# Side-chain swaps in a minibinder against a DUF3846 protein

## The target and its site

The target is a DUF3846 domain-containing protein from Mycolicibacterium, possibly a single domain of it. Its site combines helical surfaces with loops that expose their backbone.

Target sequence: MRDRGPTTYRLYVVAPDVTDVVTHAAGLIVDRVMAGWRVSVALVDAHDAWALRILGADTVDLGPELDSECCALAVASELYAEEGLPVTGGTDVLVWGESSDPGVRHALSAAARAFKAHALAAVGAPASSVDGFEDFCAAAGVQYRARVAR

Starting design, an 84-residue minibinder: SRLVEAMIRQAEAFFTAPSSIEMVEAFVAGYEELAELTGEEGYRKLLEVLREILEAVRRSGSEDVEELRRYFIEKIREFDRRQQ

In silico complex, binder last:
């Protein structure tokens, strides 16, 4: 009866608004949800957050903590430098929106491309072809985790 | 199951979009990849259910989006119960 809670993998996504999430991370979200991860999105501006349901994510308030068993964090670069992000030691951190060379590239599945296209339409973004990749920096979170977790 | 709950949320949102068959095709393609990459029986079993749904949706040719959504959700919940 103990079983699922302690082994649930979680992706926490933090962004200024829903359009920013869908533009930069929708494919990552879909692919993680389909792999059985719980994905929770925290938005500074939660207008039109219903579109995140297309991706299989839920919406949460910006919170102070992540479950210690879980976690990866994907975050908009403009928010990453700010304090109060819900990180613990052992959290993998991906940052989007950096102008520097990204170190991590997520290849979207066919499913992720399809769901991202519909989520973009839902937020009123142009009907353009969805790229096959989403790019992130593996952030100071790897450094951060190494400094903090040790 | 969290996977099934997420699929239901997607079905509820996606079936209000222009094409319900595209949603089911996306799920089939996604779980084909996951089953192949992982070798996990759970994904293979889910894939079988999704393929059955896709065939039913194609055969139906239905424009009744709510009926298709209910059918999808019913089959996915049935799968979830069997996994317990």
């Amino acid at each position: 009866m103990r079983d699922r809670g302690p082994t649930t993998y979680r992706l926490y996504v933090v962004a200024p608004d829903v359009t920013d999430v869908v533009t930069h991370a929708a494919g990552l979200i879909v692919d993680r949800v389909m792999a059985g991860w719980r994905v929770s999105v925290a938005l500074v501006d939660a207008h039109d957050a219903w579109a995140l349901r297309i991706l299989g994510a839920d919406t949460v308030d910006l919170g102070p903590e992540l479950d210690s068993e879980c976690c990866a964090l994907a975050v908009a670069s403009e928010l990453y430098a700010e304090e109060g992000l819900p990180v613990t030691g052992g959290t993998d951190v991906l940052v989007w929106g950096e102008s520097s060379d990204p170190g991590v590239r997520h290849a979207l599945s066919a499913a992720a491309r399809a769901f991202k296209a519909h989520a973009l339409a839902a937020v009123g973004a142009p009907a353009s072809s969805v790229d096959g990749f989403e790019d992130f920096c593996a952030a100071a979170g790897v450094q951060y985790r190494a400094r903090v977790a040790r | 199951s969290r996977l099934v709950e997420a699929m239901i949320r997607q079905a509820e949102a996606f079936f209000t979009a222009p094409s319900s068959i595209e949603m089911v095709e996306a799920f089939v393609a996604g779980y084909e990849e996951l089953a192949e990459l992982t070798g996990e029986e759970g994904y293979r079993k889910l894939l079988e259910v999704l393929r059955e749904i896709l065939e039913a949706v194609r055969r139906s040719g239905s424009e009744d989006v709510e009926e298709l959504r209910r059918y999808f959700i019913e089959k996915i919940r049935e799968f979830d119960r069997r996994q317990q």

All structures and binding effects here are model predictions, and experiments might show something different.

At the start, binder helix 1 lies along target Arg53 to Gly56. Helix 2 covers target Phe115 and reaches Met34, Ser109 and His118, while the binder's N-terminal loop sits near target Arg38. Each mutant is made from the best design so far and compared with it.

## Helix 2 and the N-terminal loop

The first mutant combines Phe14Met, in a binder loop, with Phe27Ile, in helix 2. Both phenylalanines rest against target Phe115. The mutant ranks worse. Both replacements still touch Phe115, but binder Ala26 no longer does, and binder Arg2 stops packing against target Thr8. The fit around the ring may be looser, though neither swap can be blamed alone.

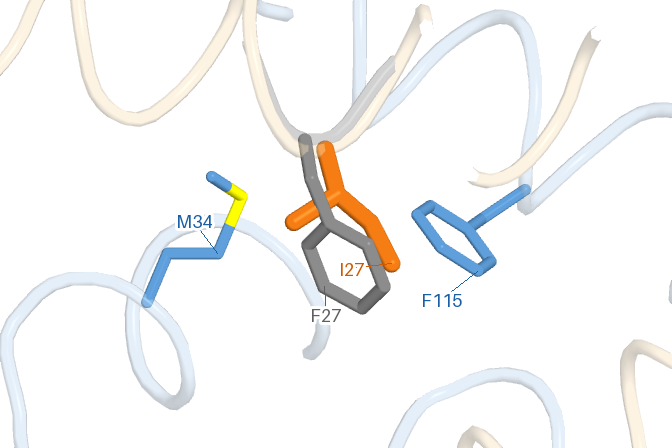
Phe27Ile near target Met34 and Phe115, with the old side chain gray, the new one orange and target residues blue. These views use one predicted model apiece and draw its polar contacts as dashes; the text counts only contacts that most of the models share.

Glu33His replaces a helix 2 glutamate that touches target Ser109. Predicted affinity is far lower, and the binder cannot be placed reliably. Histidine removes a negative charge and adds a ring, either of which might suit this spot poorly.

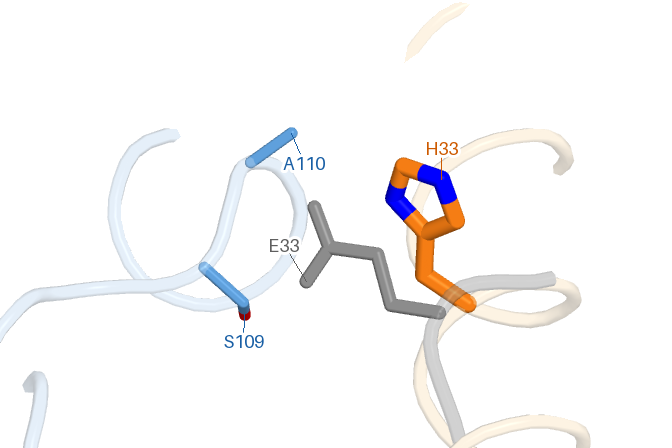
Glu33His, laid onto the earlier design's pose, beside target Ser109 and Ala110.

In the binder's N-terminal loop, Arg2Val removes an arginine that hydrogen-bonds to target Thr8 and lies against both Thr8 and Arg38. This mutant is a better predicted binder and becomes the best design so far. Val2 retains only the contact with Arg38. Relief of repulsion between two nearby positive charges plausibly outweighs the lost hydrogen bond.

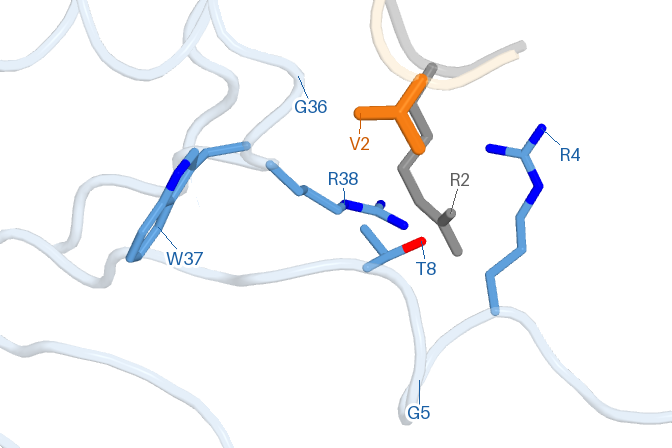
Arg2Val with target Thr8, Trp37 and Arg38.

Phe27Leu changes, this time alone, the helix 2 ring that meets target Phe115. Predicted affinity is higher, and the swap is carried forward with Val2. Leu27 keeps the contact, while binder Gln10 loses its packing against target Ile54. Leucine may fit against Phe115 more comfortably than a second rigid ring does. The earlier isoleucine branches differently and came with another swap, so it offers no direct comparison.

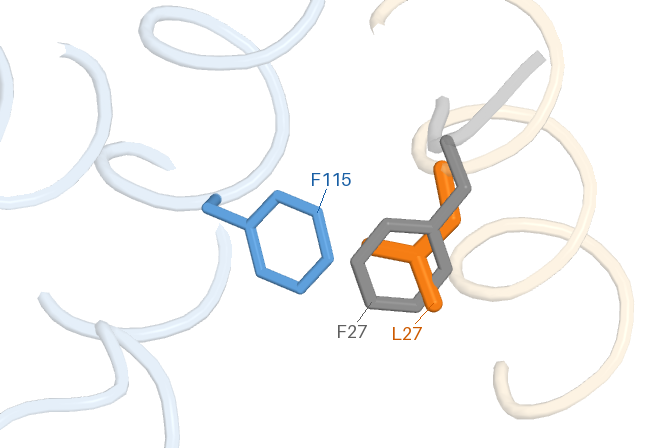
Phe27Leu against target Phe115.

## Helix 3 and the surface near target Met34

In the best design so far, Tyr43 of binder helix 3 hydrogen-bonds to the backbone of target Met34, and Tyr43Phe deletes its hydroxyl. The mutant is expected to be a far weaker binder. No dependable pose emerges, but because the ring is preserved, the hydroxyl is probably what matters.

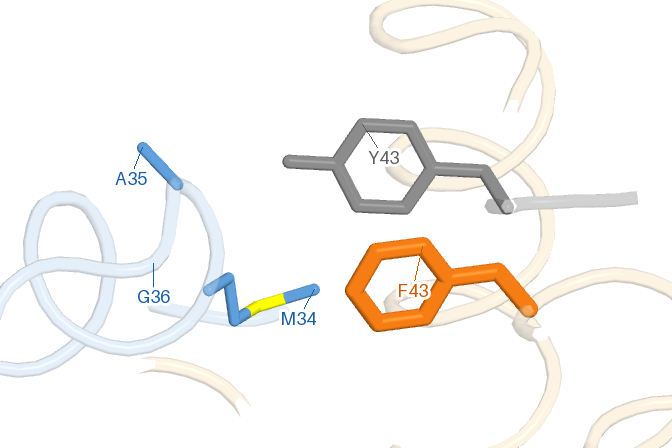
Tyr43Phe, laid onto the earlier pose, near target Met34, Ala35 and Gly36.

Arg51Lys keeps the positive charge at a helix 3 position with no lasting target contact. It ranks far worse. Lys51 also stays clear of the target. Elsewhere, binder Glu5 gains a salt bridge to target Arg38 and binder Gln10 regains its packing with Ile54, but binder Arg9 leaves target Asp58 and Tyr43 loses its backbone bond. The effect appears indirect, perhaps through a shift in the binder's helices.

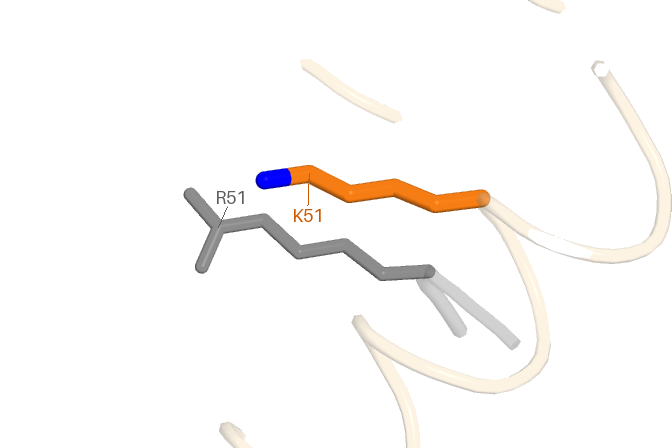
Arg51Lys, with the old binder laid onto the new pose and no target residue close enough to draw.

Ala6Ser and Leu34Val come together: binder Ala6 sits against target Gly56, and binder Leu34 against target Met34. The pair gives a far poorer predicted binder, whose placement is uncertain. Serine adds polarity at a close contact and valine shortens a hydrophobic side chain, so either or both could be responsible.

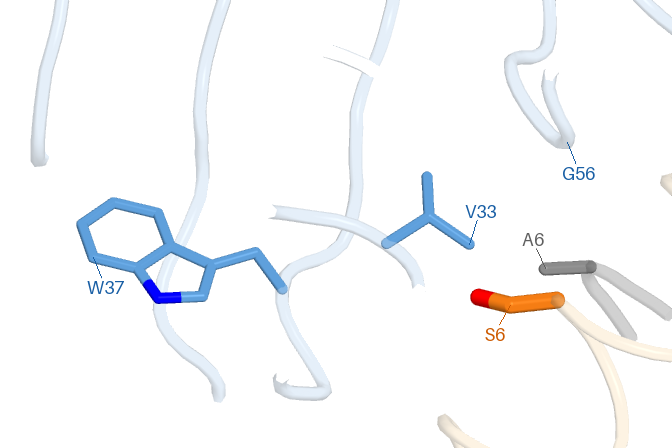
Ala6Ser, laid onto the earlier pose, among target Val33, Trp37 and Gly56.

Val49Ala trims a helix 3 residue that makes no consistent contact with the target. Predicted affinity is much lower, and the mutant has no well-defined pose. Interface contacts do not explain this, although the valine may support the binder's own fold.

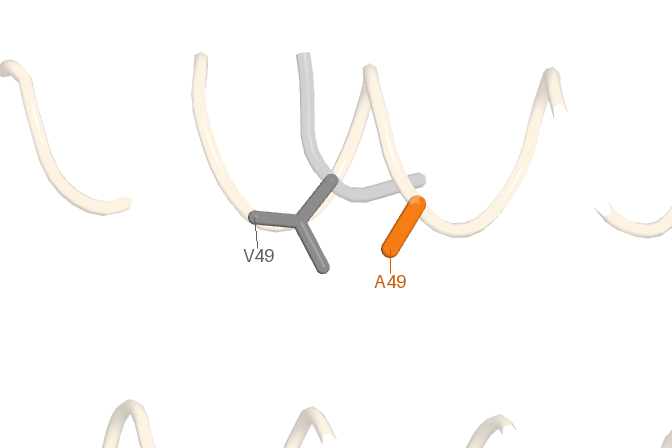
Val49Ala, laid onto the earlier pose, with no target residue in drawing range.

Tyr43Gly removes the entire binder side chain that bonds to the backbone of target Met34. This mutant ranks far worse. Gly43 makes no lasting contact, binder Leu3 and Leu34 both come away from Met34, and Val2 leaves target Thr8. Binder Tyr31 gains a bond to the Met34 backbone, which evidently does not compensate. Glycine may also destabilize helix 3.

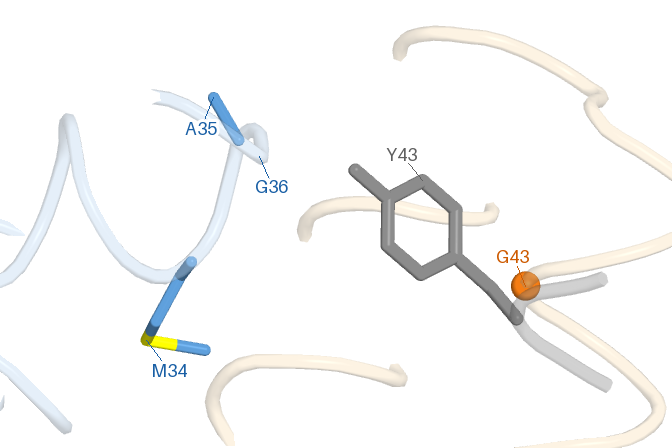
Tyr43Gly beside target Met34, Ala35 and Gly36.

## Helix 1 and the flanks of the site

Gln10Ser shortens a helix 1 residue that hydrogen-bonds to the backbone of target Ile54, touches Leu55, Gly56 and Phe115, and shares a backbone-to-backbone bond with Arg53. The result is expected to be a much weaker binder, and its position on the target is unresolved. Serine is probably too short to span these contacts as glutamine does.

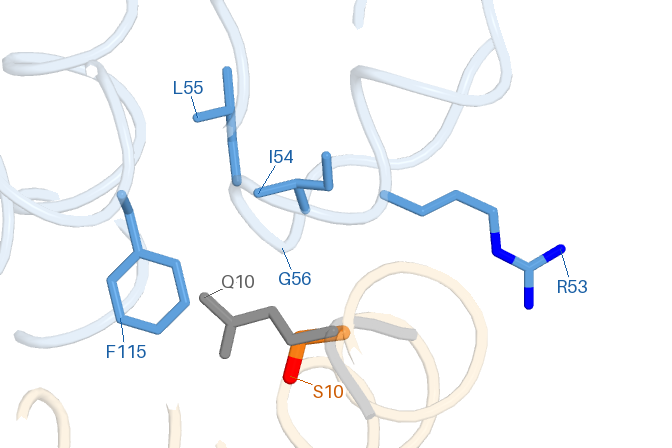
Gln10Ser, laid onto the earlier pose, with target Arg53 to Gly56 and Phe115.

Val2Arg restores the binder's original residue where valine now touches target Thr8 and Arg38. Predicted affinity is lower. Arg2 keeps both contacts and adds packing and a backbone hydrogen bond with target Asp3. Valine is thus preferred in both backgrounds despite making fewer contacts. A positive charge near Arg38 remains a possible cost, though this pose shows no close approach of the charges.

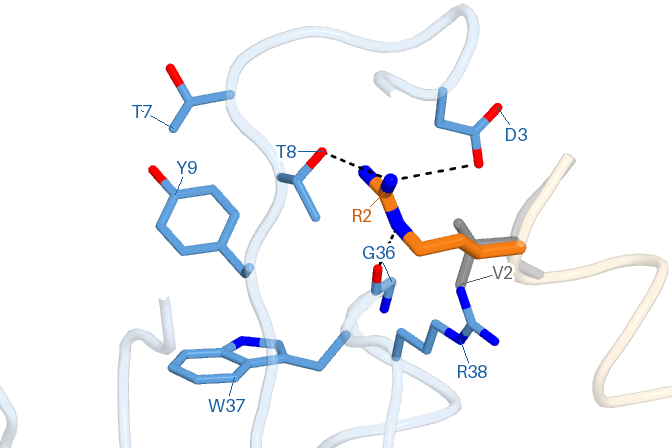
Val2Arg with target Asp3, Thr8 and Arg38.

Ser19Gln lengthens a helix 2 residue that only grazes target His118. The mutant is a far poorer predicted binder, with no reliable pose. So slight a contact explains little. Serine may help stabilize the start of its helix, or glutamine may crowd the interface.

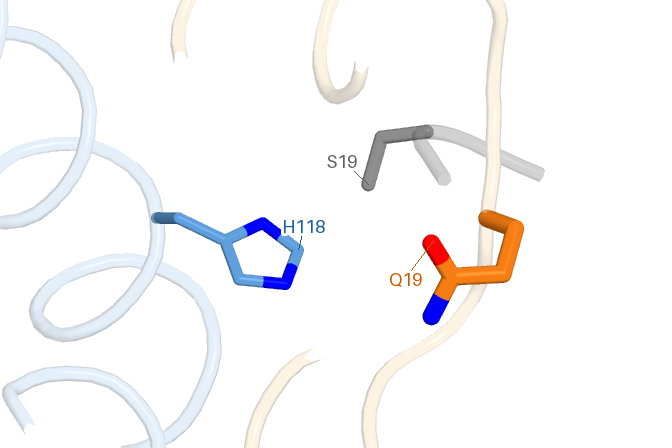
Ser19Gln, laid onto the earlier pose, next to target His118.

Arg9Val replaces a helix 1 arginine that lies along target Arg53, Ala57 and Asp58 and hydrogen-bonds to the backbone of Gly56 and Ala57. It ranks far worse, and no trustworthy pose results. Valine has neither arginine's reach nor its hydrogen-bond donors, which probably leaves this target loop unanchored.

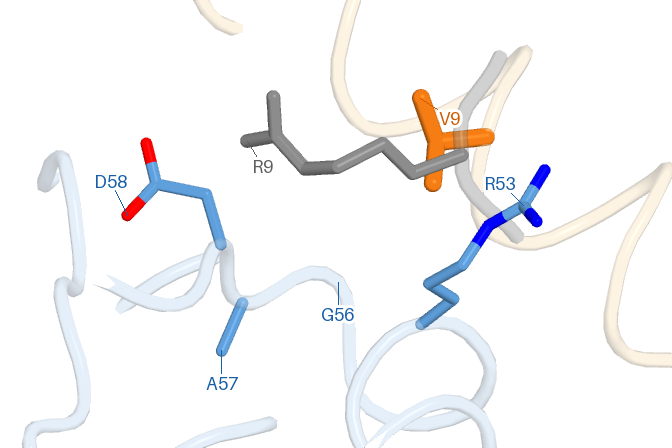
Arg9Val with target Arg53, Gly56, Ala57 and Asp58.

In helix 2, Met23Ile alters a side chain that rests on target Phe115 and His118. The mutant is expected to be a weaker binder. Ile23 touches the same pair, while binder Glu5 gains a salt bridge to target Arg38 and Val2 loses target Thr8. Flexible methionine may follow the two rings more closely than branched isoleucine can.

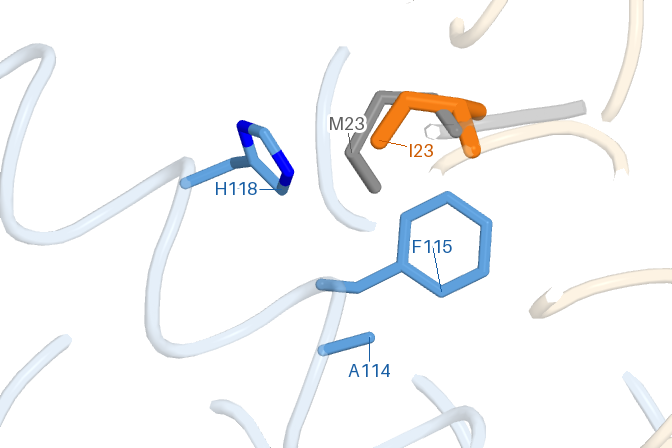
Met23Ile near target Ala114, Phe115 and His118.

Arg9His puts a polar ring in place of the binder arginine that contacts target Arg53 and the loop from Gly56 to Asp58. Predicted affinity is far lower. His9 touches only Arg53, and both bonds to the loop backbone disappear, although binder Glu5 again pairs with target Arg38. Together with the valine result, this suggests that the position needs length as well as hydrogen-bond donors.

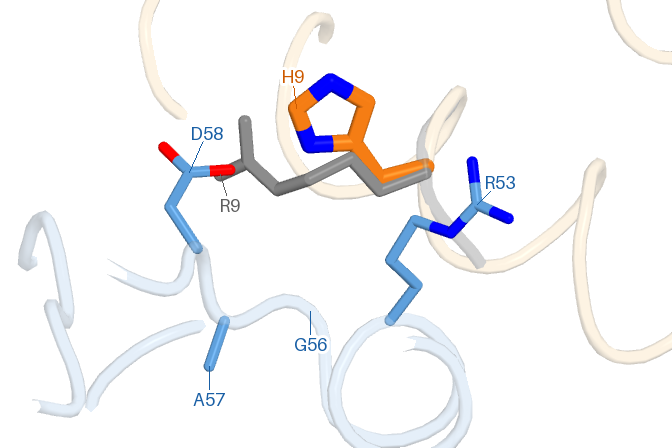
Arg9His with target Arg53, Gly56, Ala57 and Asp58.

Ala13Val enlarges a helix 1 residue nestled against target Trp50, Arg53 and Ile54. This gives a poorer predicted binder. Val13 keeps those neighbors, binder Leu3 reaches target Met1, and binder Glu5 pairs with target Arg38. However, binder Arg9 now approaches the like charge of Arg38, and Tyr43 loses its bond to target Met34. The extra bulk may nudge the binder out of position.

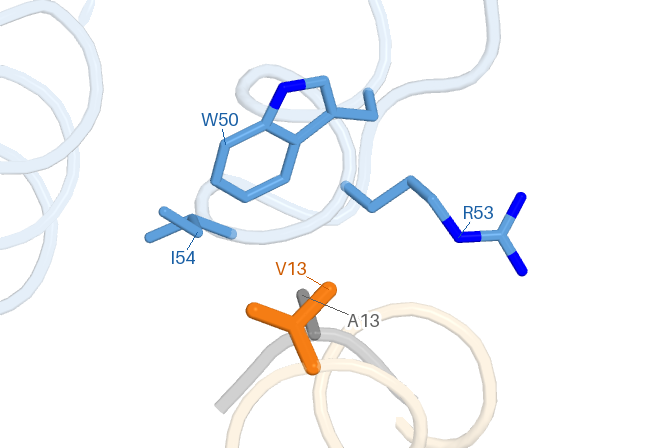
Ala13Val against target Trp50, Arg53 and Ile54.

## The stretch from target Val33 to Trp37

Leu34Tyr and Tyr43Trp enlarge two binder residues that meet target Met34, the first through packing and the second through a hydrogen bond to its backbone. The mutant ranks far worse. Both new rings lie against target Ala35 instead, binder Leu3 loses Met34, and binder Ala26 loses target Phe115. Added bulk and the missing hydrogen bond are plausible causes, but the two swaps cannot be separated.

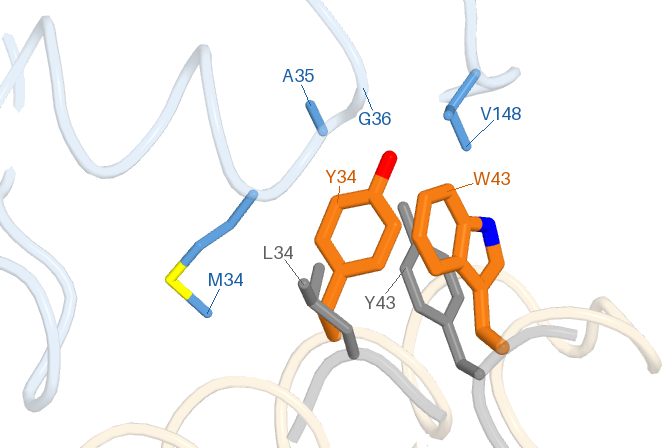
Tyr43Trp and Leu34Tyr near target Met34, Ala35, Gly36 and Val148.

Leu3Asn and Phe15Asn make two binder loop residues polar. Leu3 touches target Met34, whereas Phe15 has no persistent target contact. Predicted affinity is higher, and both swaps are kept. Asn3 sits against target Gly36 and hydrogen-bonds to the backbone of Trp37, while Asn15 stays off the interface. Binder Tyr31 and Tyr43 gain bonds to the backbone of target Met34 and Ala35 respectively, and binder Ala6 reaches target Val33. In exchange, binder Val2 loses its contacts and Glu12 its salt bridge to target Arg53. The new backbone bonds are a likely explanation, though neither swap is tested alone.

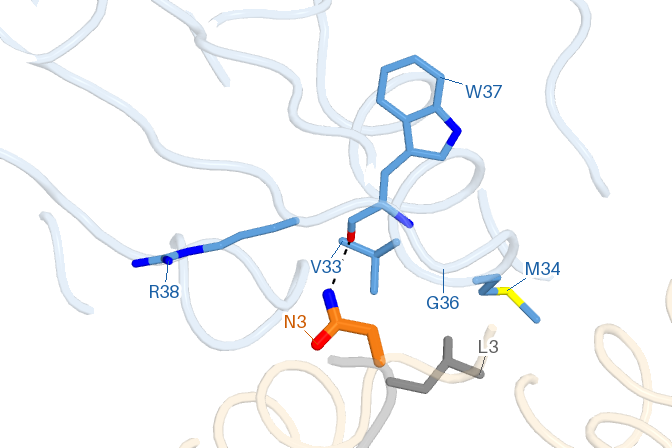
Leu3Asn with target Val33, Met34, Gly36, Trp37 and Arg38.

## The whole interface

The best design overall carries Arg2Val, Leu3Asn, Phe15Asn and Phe27Leu. It ranks far better than the starting design, and its interface is predicted with confidence.

Final sequence: SVNVEAMIRQAEAFNTAPSSIEMVEALVAGYEELAELTGEEGYRKLLEVLREILEAVRRSGSEDVEELRRYFIEKIREFDRRQQ

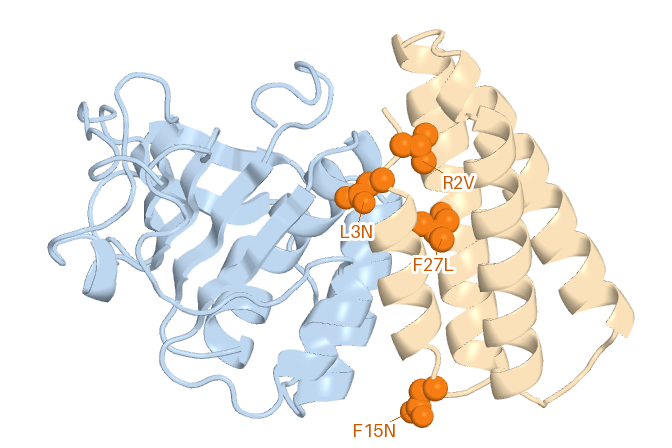
The final complex, with the target pale blue, the binder pale orange and side chains that differ from the start as orange spheres.

The predictions favor a binder that hydrogen-bonds to two stretches of exposed target backbone. Along target Arg53 to Asp58, that calls for the long polar side chains of binder Arg9 and Gln10, flanked by small alanines at positions 6 and 13. Along target Met34 to Trp37, it calls for tyrosine at binder position 43, where every mutant lacking it ranks far worse. Binder Tyr31 and Asn3 add bonds there, and Leu34 supplies hydrophobic packing, although Asn3, Ala6 and Leu34 are examined only through paired swaps.

Over target Phe115 and His118, the favored binder surface is largely nonpolar: methionine rather than isoleucine at position 23 and leucine rather than phenylalanine at 27, alongside the untested Ala26 and hydrogen-bonding Glu22. At binder position 2, valine is preferred to arginine.

The predictions argue against shortening binder residues 9 or 10, removing the hydroxyl at 43, or adding bulk at 13. They also favor keeping binder Ser19, Glu33, Val49 and Arg51, where little or no target contact does not make a swap safe.